User: The target is ribosomal RNA large subunit methyltransferase H from Veillonella.

Target sequence: MKFSIYCIGKLKEPYLREGVAEFVKRLQPYGGVTITELPESKLGDKPSPSDKQKALYDEGQRLLKYCNPQAFVVLLDVYGKQMSSEELAKRISELEVQGHSEMIFFIGGAFGVSEELRQRAQWKLSISPMTFTHQMVRLVLVEQLYRACKINRNEPYHW

Starting minibinder: SNPAGAAIKALFSMYKSGALTKDQLPQVFSLFLEEFGAAETEEEEERAYERVMAEARRKARENQ

A model of the two together, with the target as the first chain:
Amino acid sequence: MKFSIYCIGKLKEPYLREGVAEFVKRLQPYGGVTITELPESKLGDKPSPSDKQKALYDEGQRLLKYCNPQAFVVLLDVYGKQMSSEELAKRISELEVQGHSEMIFFIGGAFGVSEELRQRAQWKLSISPMTFTHQMVRLVLVEQLYRACKINRNEPYHW
Amino acid sequence: SNPAGAAIKALFSMYKSGALTKDQLPQVFSLFLEEFGAAETEEEEERAYERVMAEARRKARENQ
């Protein structure tokens, strides 16, 4: 399974960049992961609802350009389905058996995601309740993908 | 500064310095996700920080 992560903005803290890089490195033996960072929409201090909707639409259209029609699309959504690491691993294995070769994970920015992107997503995944920033979600996601690969190969995740 | 960010920063600092091994990092990260995923209040986040850091220090002592 090829993993692709599309997200908004750069990682602002060195520990986040180092953490993401560590698990990206650990994923190489399992097919790897690519991470594409799209520019943040720049709005004023108090954007109108119309300003927010336009920014979301533009972000959604940029993200949808990366949607290979053959890829299985997952949206990271705080209101999505929570899964254990074992359930996530099982789901990935089932998608492989069904003939999927690519999973695309979308992590929206501060204003959320467009309705068009929500409709394209075949699965809405919640990694944690409300407390993680979208940059922390990126780190958690790469770690969870690494764990799923270890589970699916019956390899020790912990000693 | 939020406790979850502080914990992650500390864990990777310990890993970079060699206090935590390559195999110990994911073990402590698993506890981090469990504790902070369940925390709903600032007080619970502070307790989550304390528990994660206690475990990280315990793992580091195993390497002495």

Every structure and outcome here is a prediction model's view of the interface, not a laboratory measurement.

Should the binder mutation A4L be avoided?

Model: Yes, predicted binding drops. A4, in the binder's first helix, rests against the target's F132. With leucine there, the model finds no reliable binding arrangement, which suggests the space suits a small side chain.

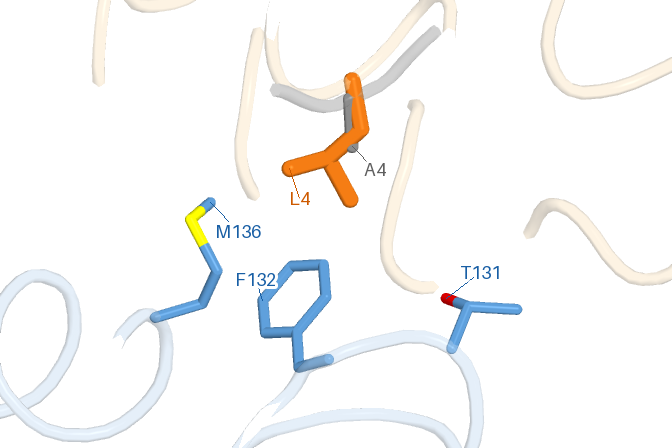
A4L near target T131, F132 and M136, with the old side chain gray, the new one orange and target residues blue. The close-ups each come from a single predicted structure, whose polar contacts are dashed; some don't hold up in repeat predictions, and the text doesn't count them.

User: Relative to the running best, still the starting design, is G5D+L33Y a tighter or a looser binder?

Model: Looser, the model predicts. Binder position 5 only grazes target Y15 and M136, before and after. L33, in the second helix, lies against target F132, V140 and Q144. Tyrosine keeps V140 and Q144 and reaches I127, hydrogen bonding to its backbone, but leaves F132. Losing that hydrophobic contact may outweigh the new bond, though G5D could also contribute.

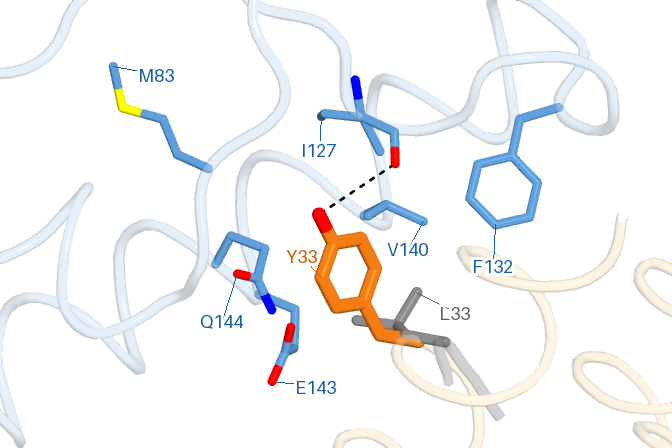
L33Y among target M83, I127, F132, V140, E143 and Q144.

User: If the running best acquires K22R+P26R, which way would binding move?

Model: Sharply downward, most likely. In the second helix, binder K22 touches the target's R26 and makes a backbone hydrogen bond with it, while binder P26 sits against that arginine and target Y157. The candidate has no dependable pose. Extra positive charge beside an arginine is a plausible cause, but the two mutations are not separated.

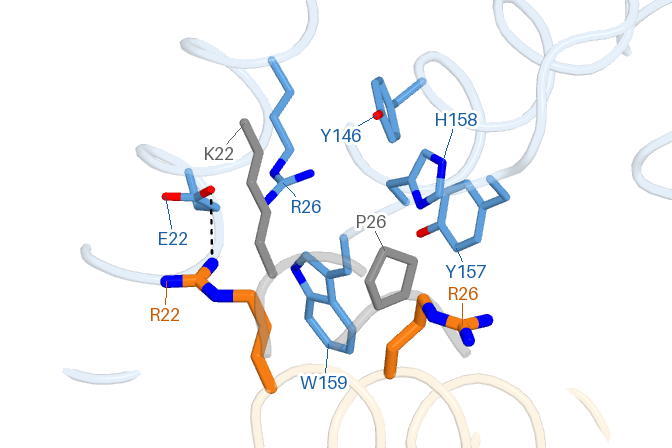
K22R+P26R near target E22, R26, Y146, Y157, H158 and W159.

User: Should I8K be avoided?

Model: Yes, predicted binding falls steeply. Binder I8, in the first helix, nestles against target Y15 and L139, and with lysine the model cannot place the binder with confidence. This hydrophobic patch probably offers a charged group nothing in return for the water it must shed.

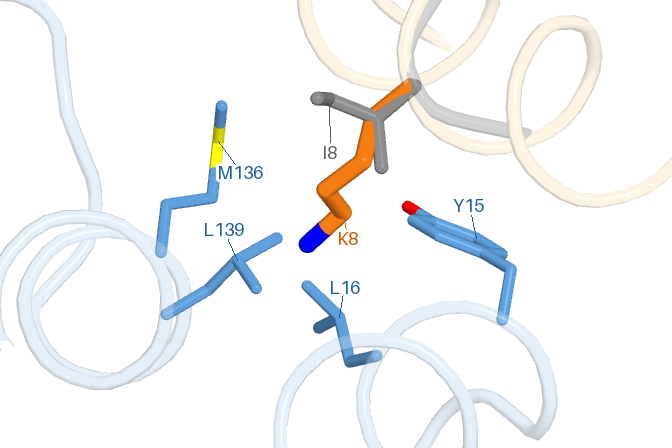
I8K, overlaid on the earlier design's pose, near target Y15, L16, M136 and L139.

User: Is A4D+F12A tighter or looser than the running best?

Model: Much looser, by prediction. Binder A4 touches target F132, and binder F12, farther along the first helix, covers target G19 and L139. No convincing pose remains. The pair puts a charge beside an aromatic ring and removes a large hydrophobic side chain, and either could be responsible.

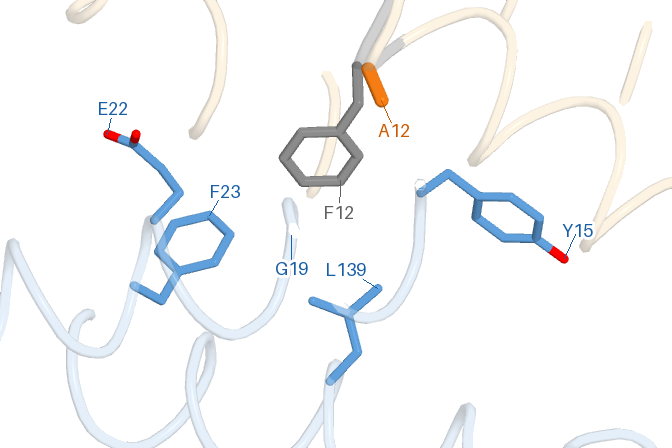
F12A, overlaid on the earlier design's pose, near target Y15, G19, E22, F23 and L139.

User: Suppose the running best acquires Q27P. Where would binding go?

Model: Far downward, the model expects. Binder Q27 leans on target H158, and the proline candidate has no trustworthy pose. Proline lacks the backbone NH that helices use for hydrogen bonding, so it may distort the second helix as well as remove that contact.

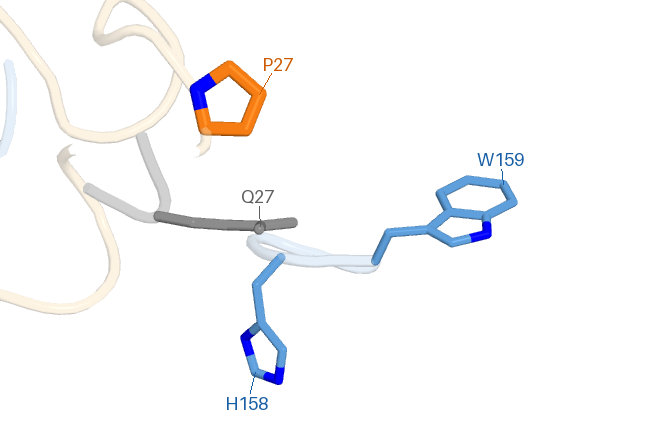
Q27P, overlaid on the earlier design's pose, near target H158 and W159.

User: Is S30V one to avoid?

Model: Yes, the predicted loss is large. Binder S30, in the second helix, hydrogen bonds to target R147, and with valine the binding arrangement becomes uncertain. Valine has no hydroxyl to accept that bond and is bulkier, so this site appears to want something small and polar.

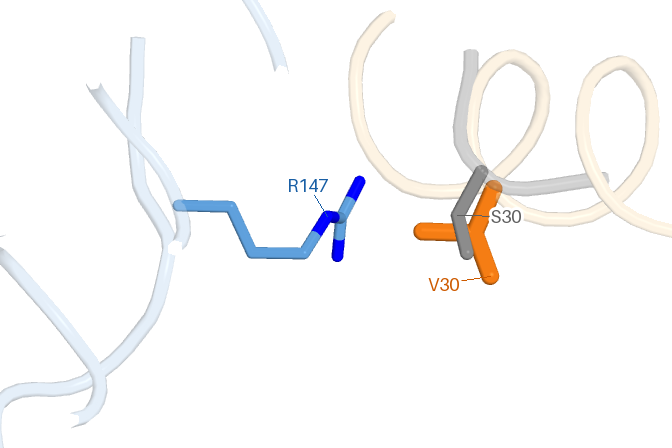
S30V beside target R147.

User: Does Q27L+S30V bind more tightly or more loosely than the running best?

Model: Far more loosely, in the prediction. The binder's Q27 contact with target H158 and its S30 bond to target R147 give way to a complex the model cannot settle. S30V does that alone, so leucine offers no rescue, and its own effect is unknown.

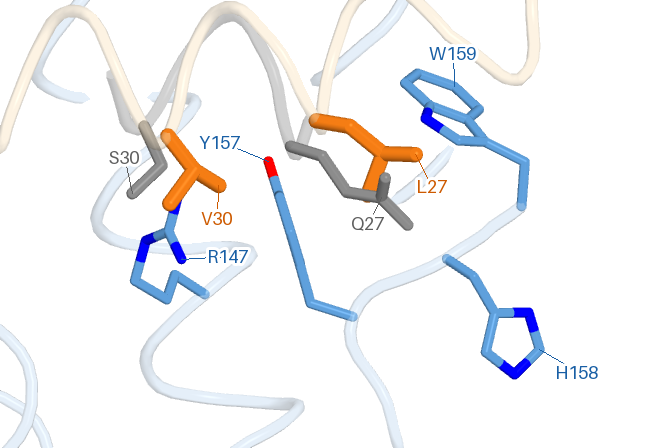
Q27L+S30V near target R147, Y157, H158 and W159.

User: Which direction would binding move with A4V?

Model: Downward, most likely. Valine at binder position 4 touches target M136 in place of F132. Binder F32 also loses target F132, binder F12 trades target L139 for E22, and binder K22 stops packing against target R26, although binder Q27 gains target W159. Together with A4L, this suggests that extra bulk here disturbs the fit around F132.

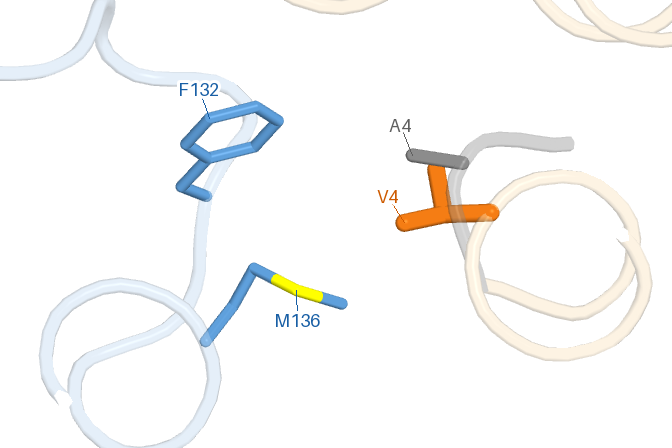
A4V near target F132 and M136.

User: Should I8G+K9R be avoided?

Model: Yes, binding is predicted to weaken. Binder I8 meets target Y15 and L139, whereas glycine only brushes Y15. Arginine at binder position 9 keeps the lysine's contact with target Y15 and adds a salt bridge to target E13. The binder also shifts: its F12 moves from target G19 and L139 to P14, Y15 and E18, and its own Y15 loses a hydrogen bond to target E22. A missing hydrophobic anchor could explain the slide, but neither mutation is tested alone.

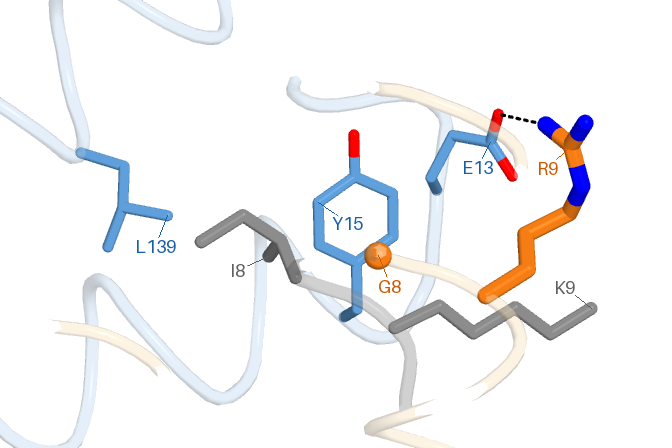
I8G+K9R near target E13, Y15 and L139.

User: Relative to the running best, is P26D tighter or looser?

Model: Tighter, the model predicts, so this candidate becomes the running best. Binder P26 simply lies against target R26 and Y157. Aspartate keeps Y157 and forms a salt bridge with the arginine, and that charge pairing probably drives the gain. Binder F12 also picks up target E22 and F23, while binder K22 loses its backbone bond to target R26 and binder L33 loses target Q144.

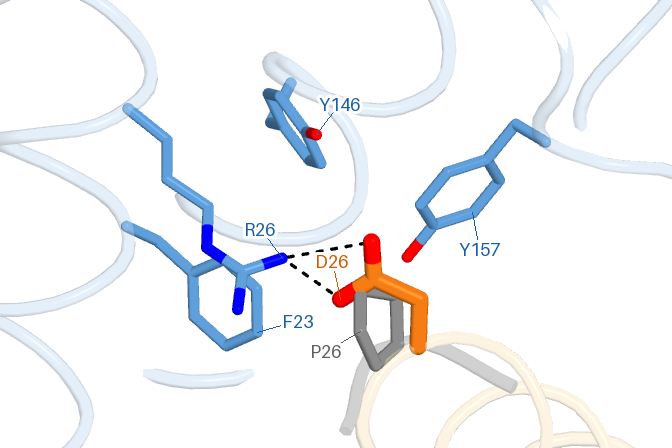
P26D near target F23, R26, Y146 and Y157.

User: If the running best, now carrying P26D, acquires E45P, which way would binding move?

Model: Steeply downward, most likely. Binder E45, in the third helix, touches and hydrogen bonds to target T131. With proline, no reliable pose emerges. The lost contact could matter, as could proline's strain on the helix.

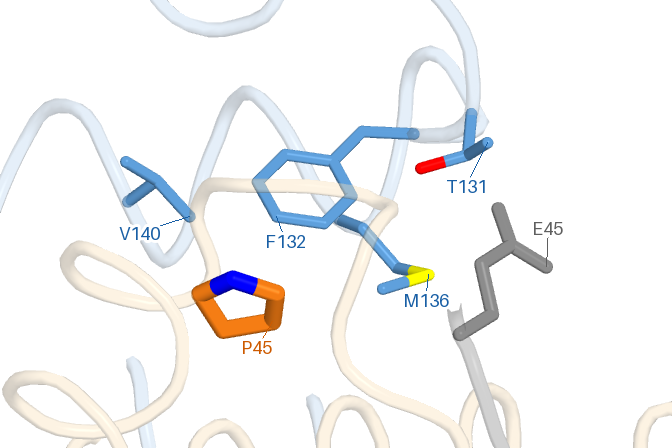
E45P, overlaid on the earlier design's pose, near target T131, F132, M136 and V140.

User: Should L25S be avoided?

Model: Yes, predicted binding drops a long way. Binder L25, in the second helix, only skims target R26, and serine makes no lasting target contact, which hardly explains so large a loss. Elsewhere, binder F12 swaps target E22 and F23 for E18, binder Y15 loses its bond to target E22, and binder L33 regains target Q144. The leucine may support the binder's own fold, holding these side chains in position.

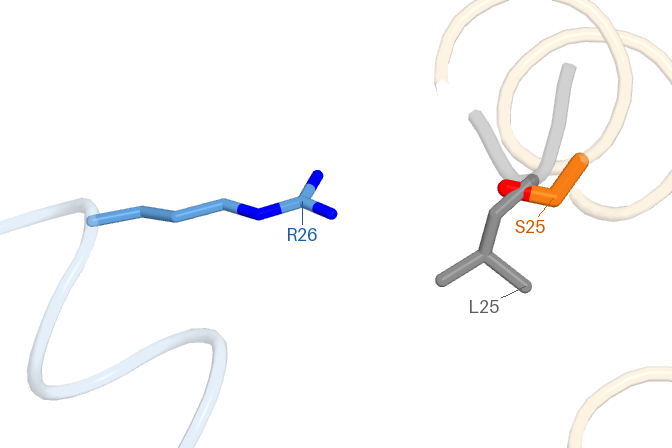
L25S near target R26.

User: Is D26M a tighter or a looser binder than the running best?

Model: Much looser, according to the prediction. Binder D26 pairs with target R26 and touches Y157, while the methionine candidate cannot be placed with any certainty. Methionine cannot form the salt bridge, but the original proline cannot either and fares well enough, so length may be a problem too.

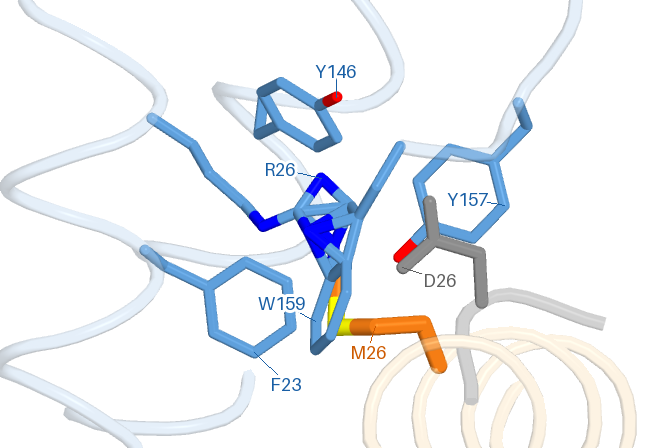
D26M near target F23, R26, Y146, Y157 and W159.

User: Where would binding go if the running best acquires K16Q?

Model: Downward, the model expects. Binder K16, in the first helix, forms a salt bridge with target E18, which neutral glutamine scarcely reaches. Binder E45 also stops packing against target T131. The positive charge appears to be what makes lysine useful here.

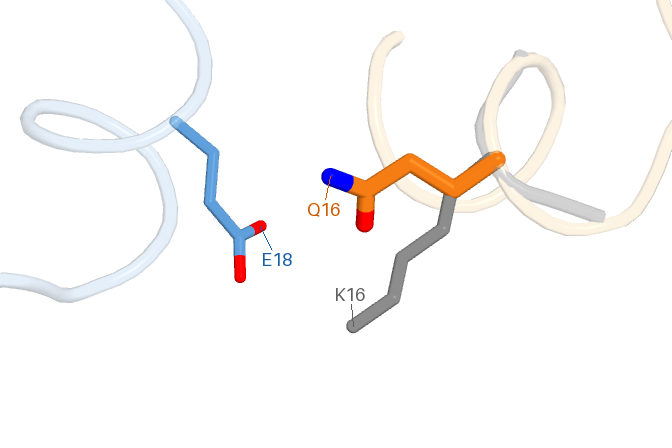
K16Q beside target E18.

User: Is D26Y one to avoid?

Model: Yes, predicted binding falls sharply. Tyrosine gives up the aspartate's salt bridge to target R26 and its contact with Y157, lying against target E22, F23 and W159 instead. Binder F12 moves from target E22 and F23 to Y15, and binder Y15 loses its bond to target E22. New contacts, including a salt bridge from binder K22 to target E22, do not compensate. As with methionine, a large neutral side chain seems a poor fit.

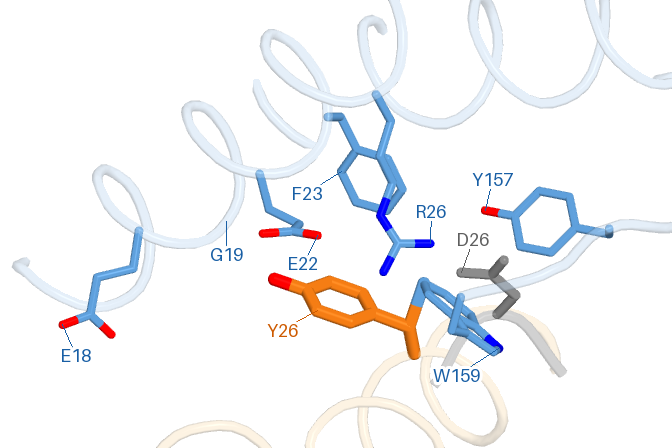
D26Y near target E18, G19, E22, F23, R26, Y157 and W159.

User: Relative to the running best, is F29W+E45M tighter or looser?

Model: Tighter, by prediction, and both mutations are carried forward. Binder F29, in the second helix, contacts target F23, L139 and E143. Tryptophan lets go of F23, keeps the others and hydrogen bonds to E143, which phenylalanine, lacking a ring NH, cannot do. Methionine at binder position 45 still touches target T131, without the glutamate's hydrogen bond. Binder N2 and I8 gain target M136, while binder F12 loses target E22. The tryptophan's bond is a plausible reason for the gain, but the credit cannot be divided between the mutations.

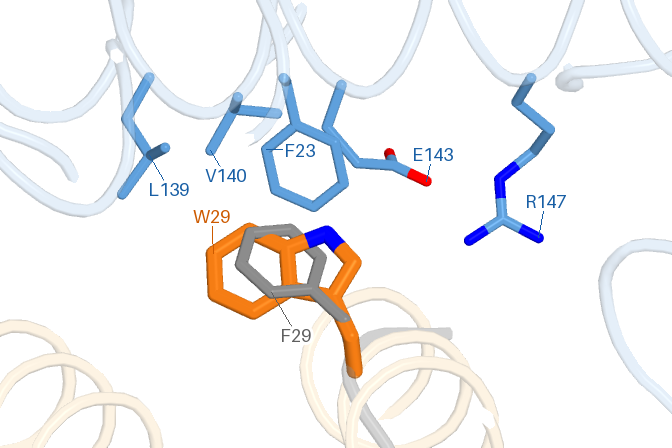
F29W among target F23, L139, V140, E143 and R147.

User: Which design is best overall, and what does this target want from a binder?

Model: The best carries P26D+F29W+E45M. It is predicted to bind far better than the start, with a confidently modelled interface.

Final sequence: SNPAGAAIKALFSMYKSGALTKDQLDQVWSLFLEEFGAAETEEEMERAYERVMAEARRKARENQ

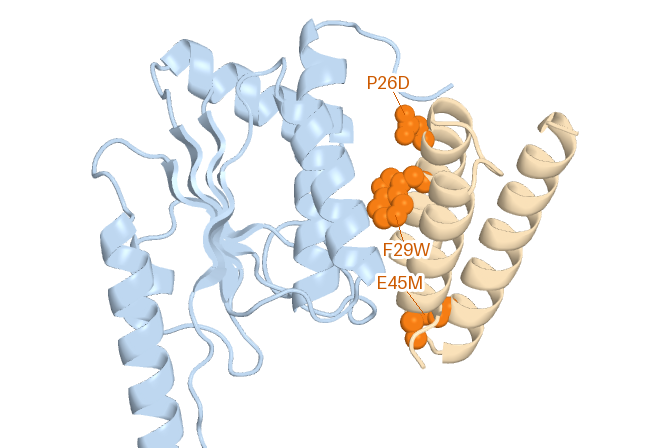
The whole final complex, with the target pale blue, the binder pale orange and side chains that differ from the start as orange spheres.

The predictions favor hydrophobic packing combined with well-matched polar partners. Binder I8 covers target Y15, M136 and L139, binder F12 covers target G19 and F23, and binder L33 meets target V140. Binder A4, F32 and F36 gather around target F132, with position 4 best kept small.

Among the polar contacts, the predictions favor a short acidic side chain at binder position 26 for target R26, a positive one at 16 for target E18, and a small hydrogen bonding one at 30 for target R147. Binder Y15 adds a bond to target E22. Tryptophan at 29, bonding to target E143, and methionine at 45, against target T131, are favored as a pair.

The predictions argue against more bulk at binder position 4, lysine at 8, valine at 30, large neutral side chains at 26 and proline at the helical positions 27 and 45. They also favor keeping leucine at 25, even though it makes little contact with the target.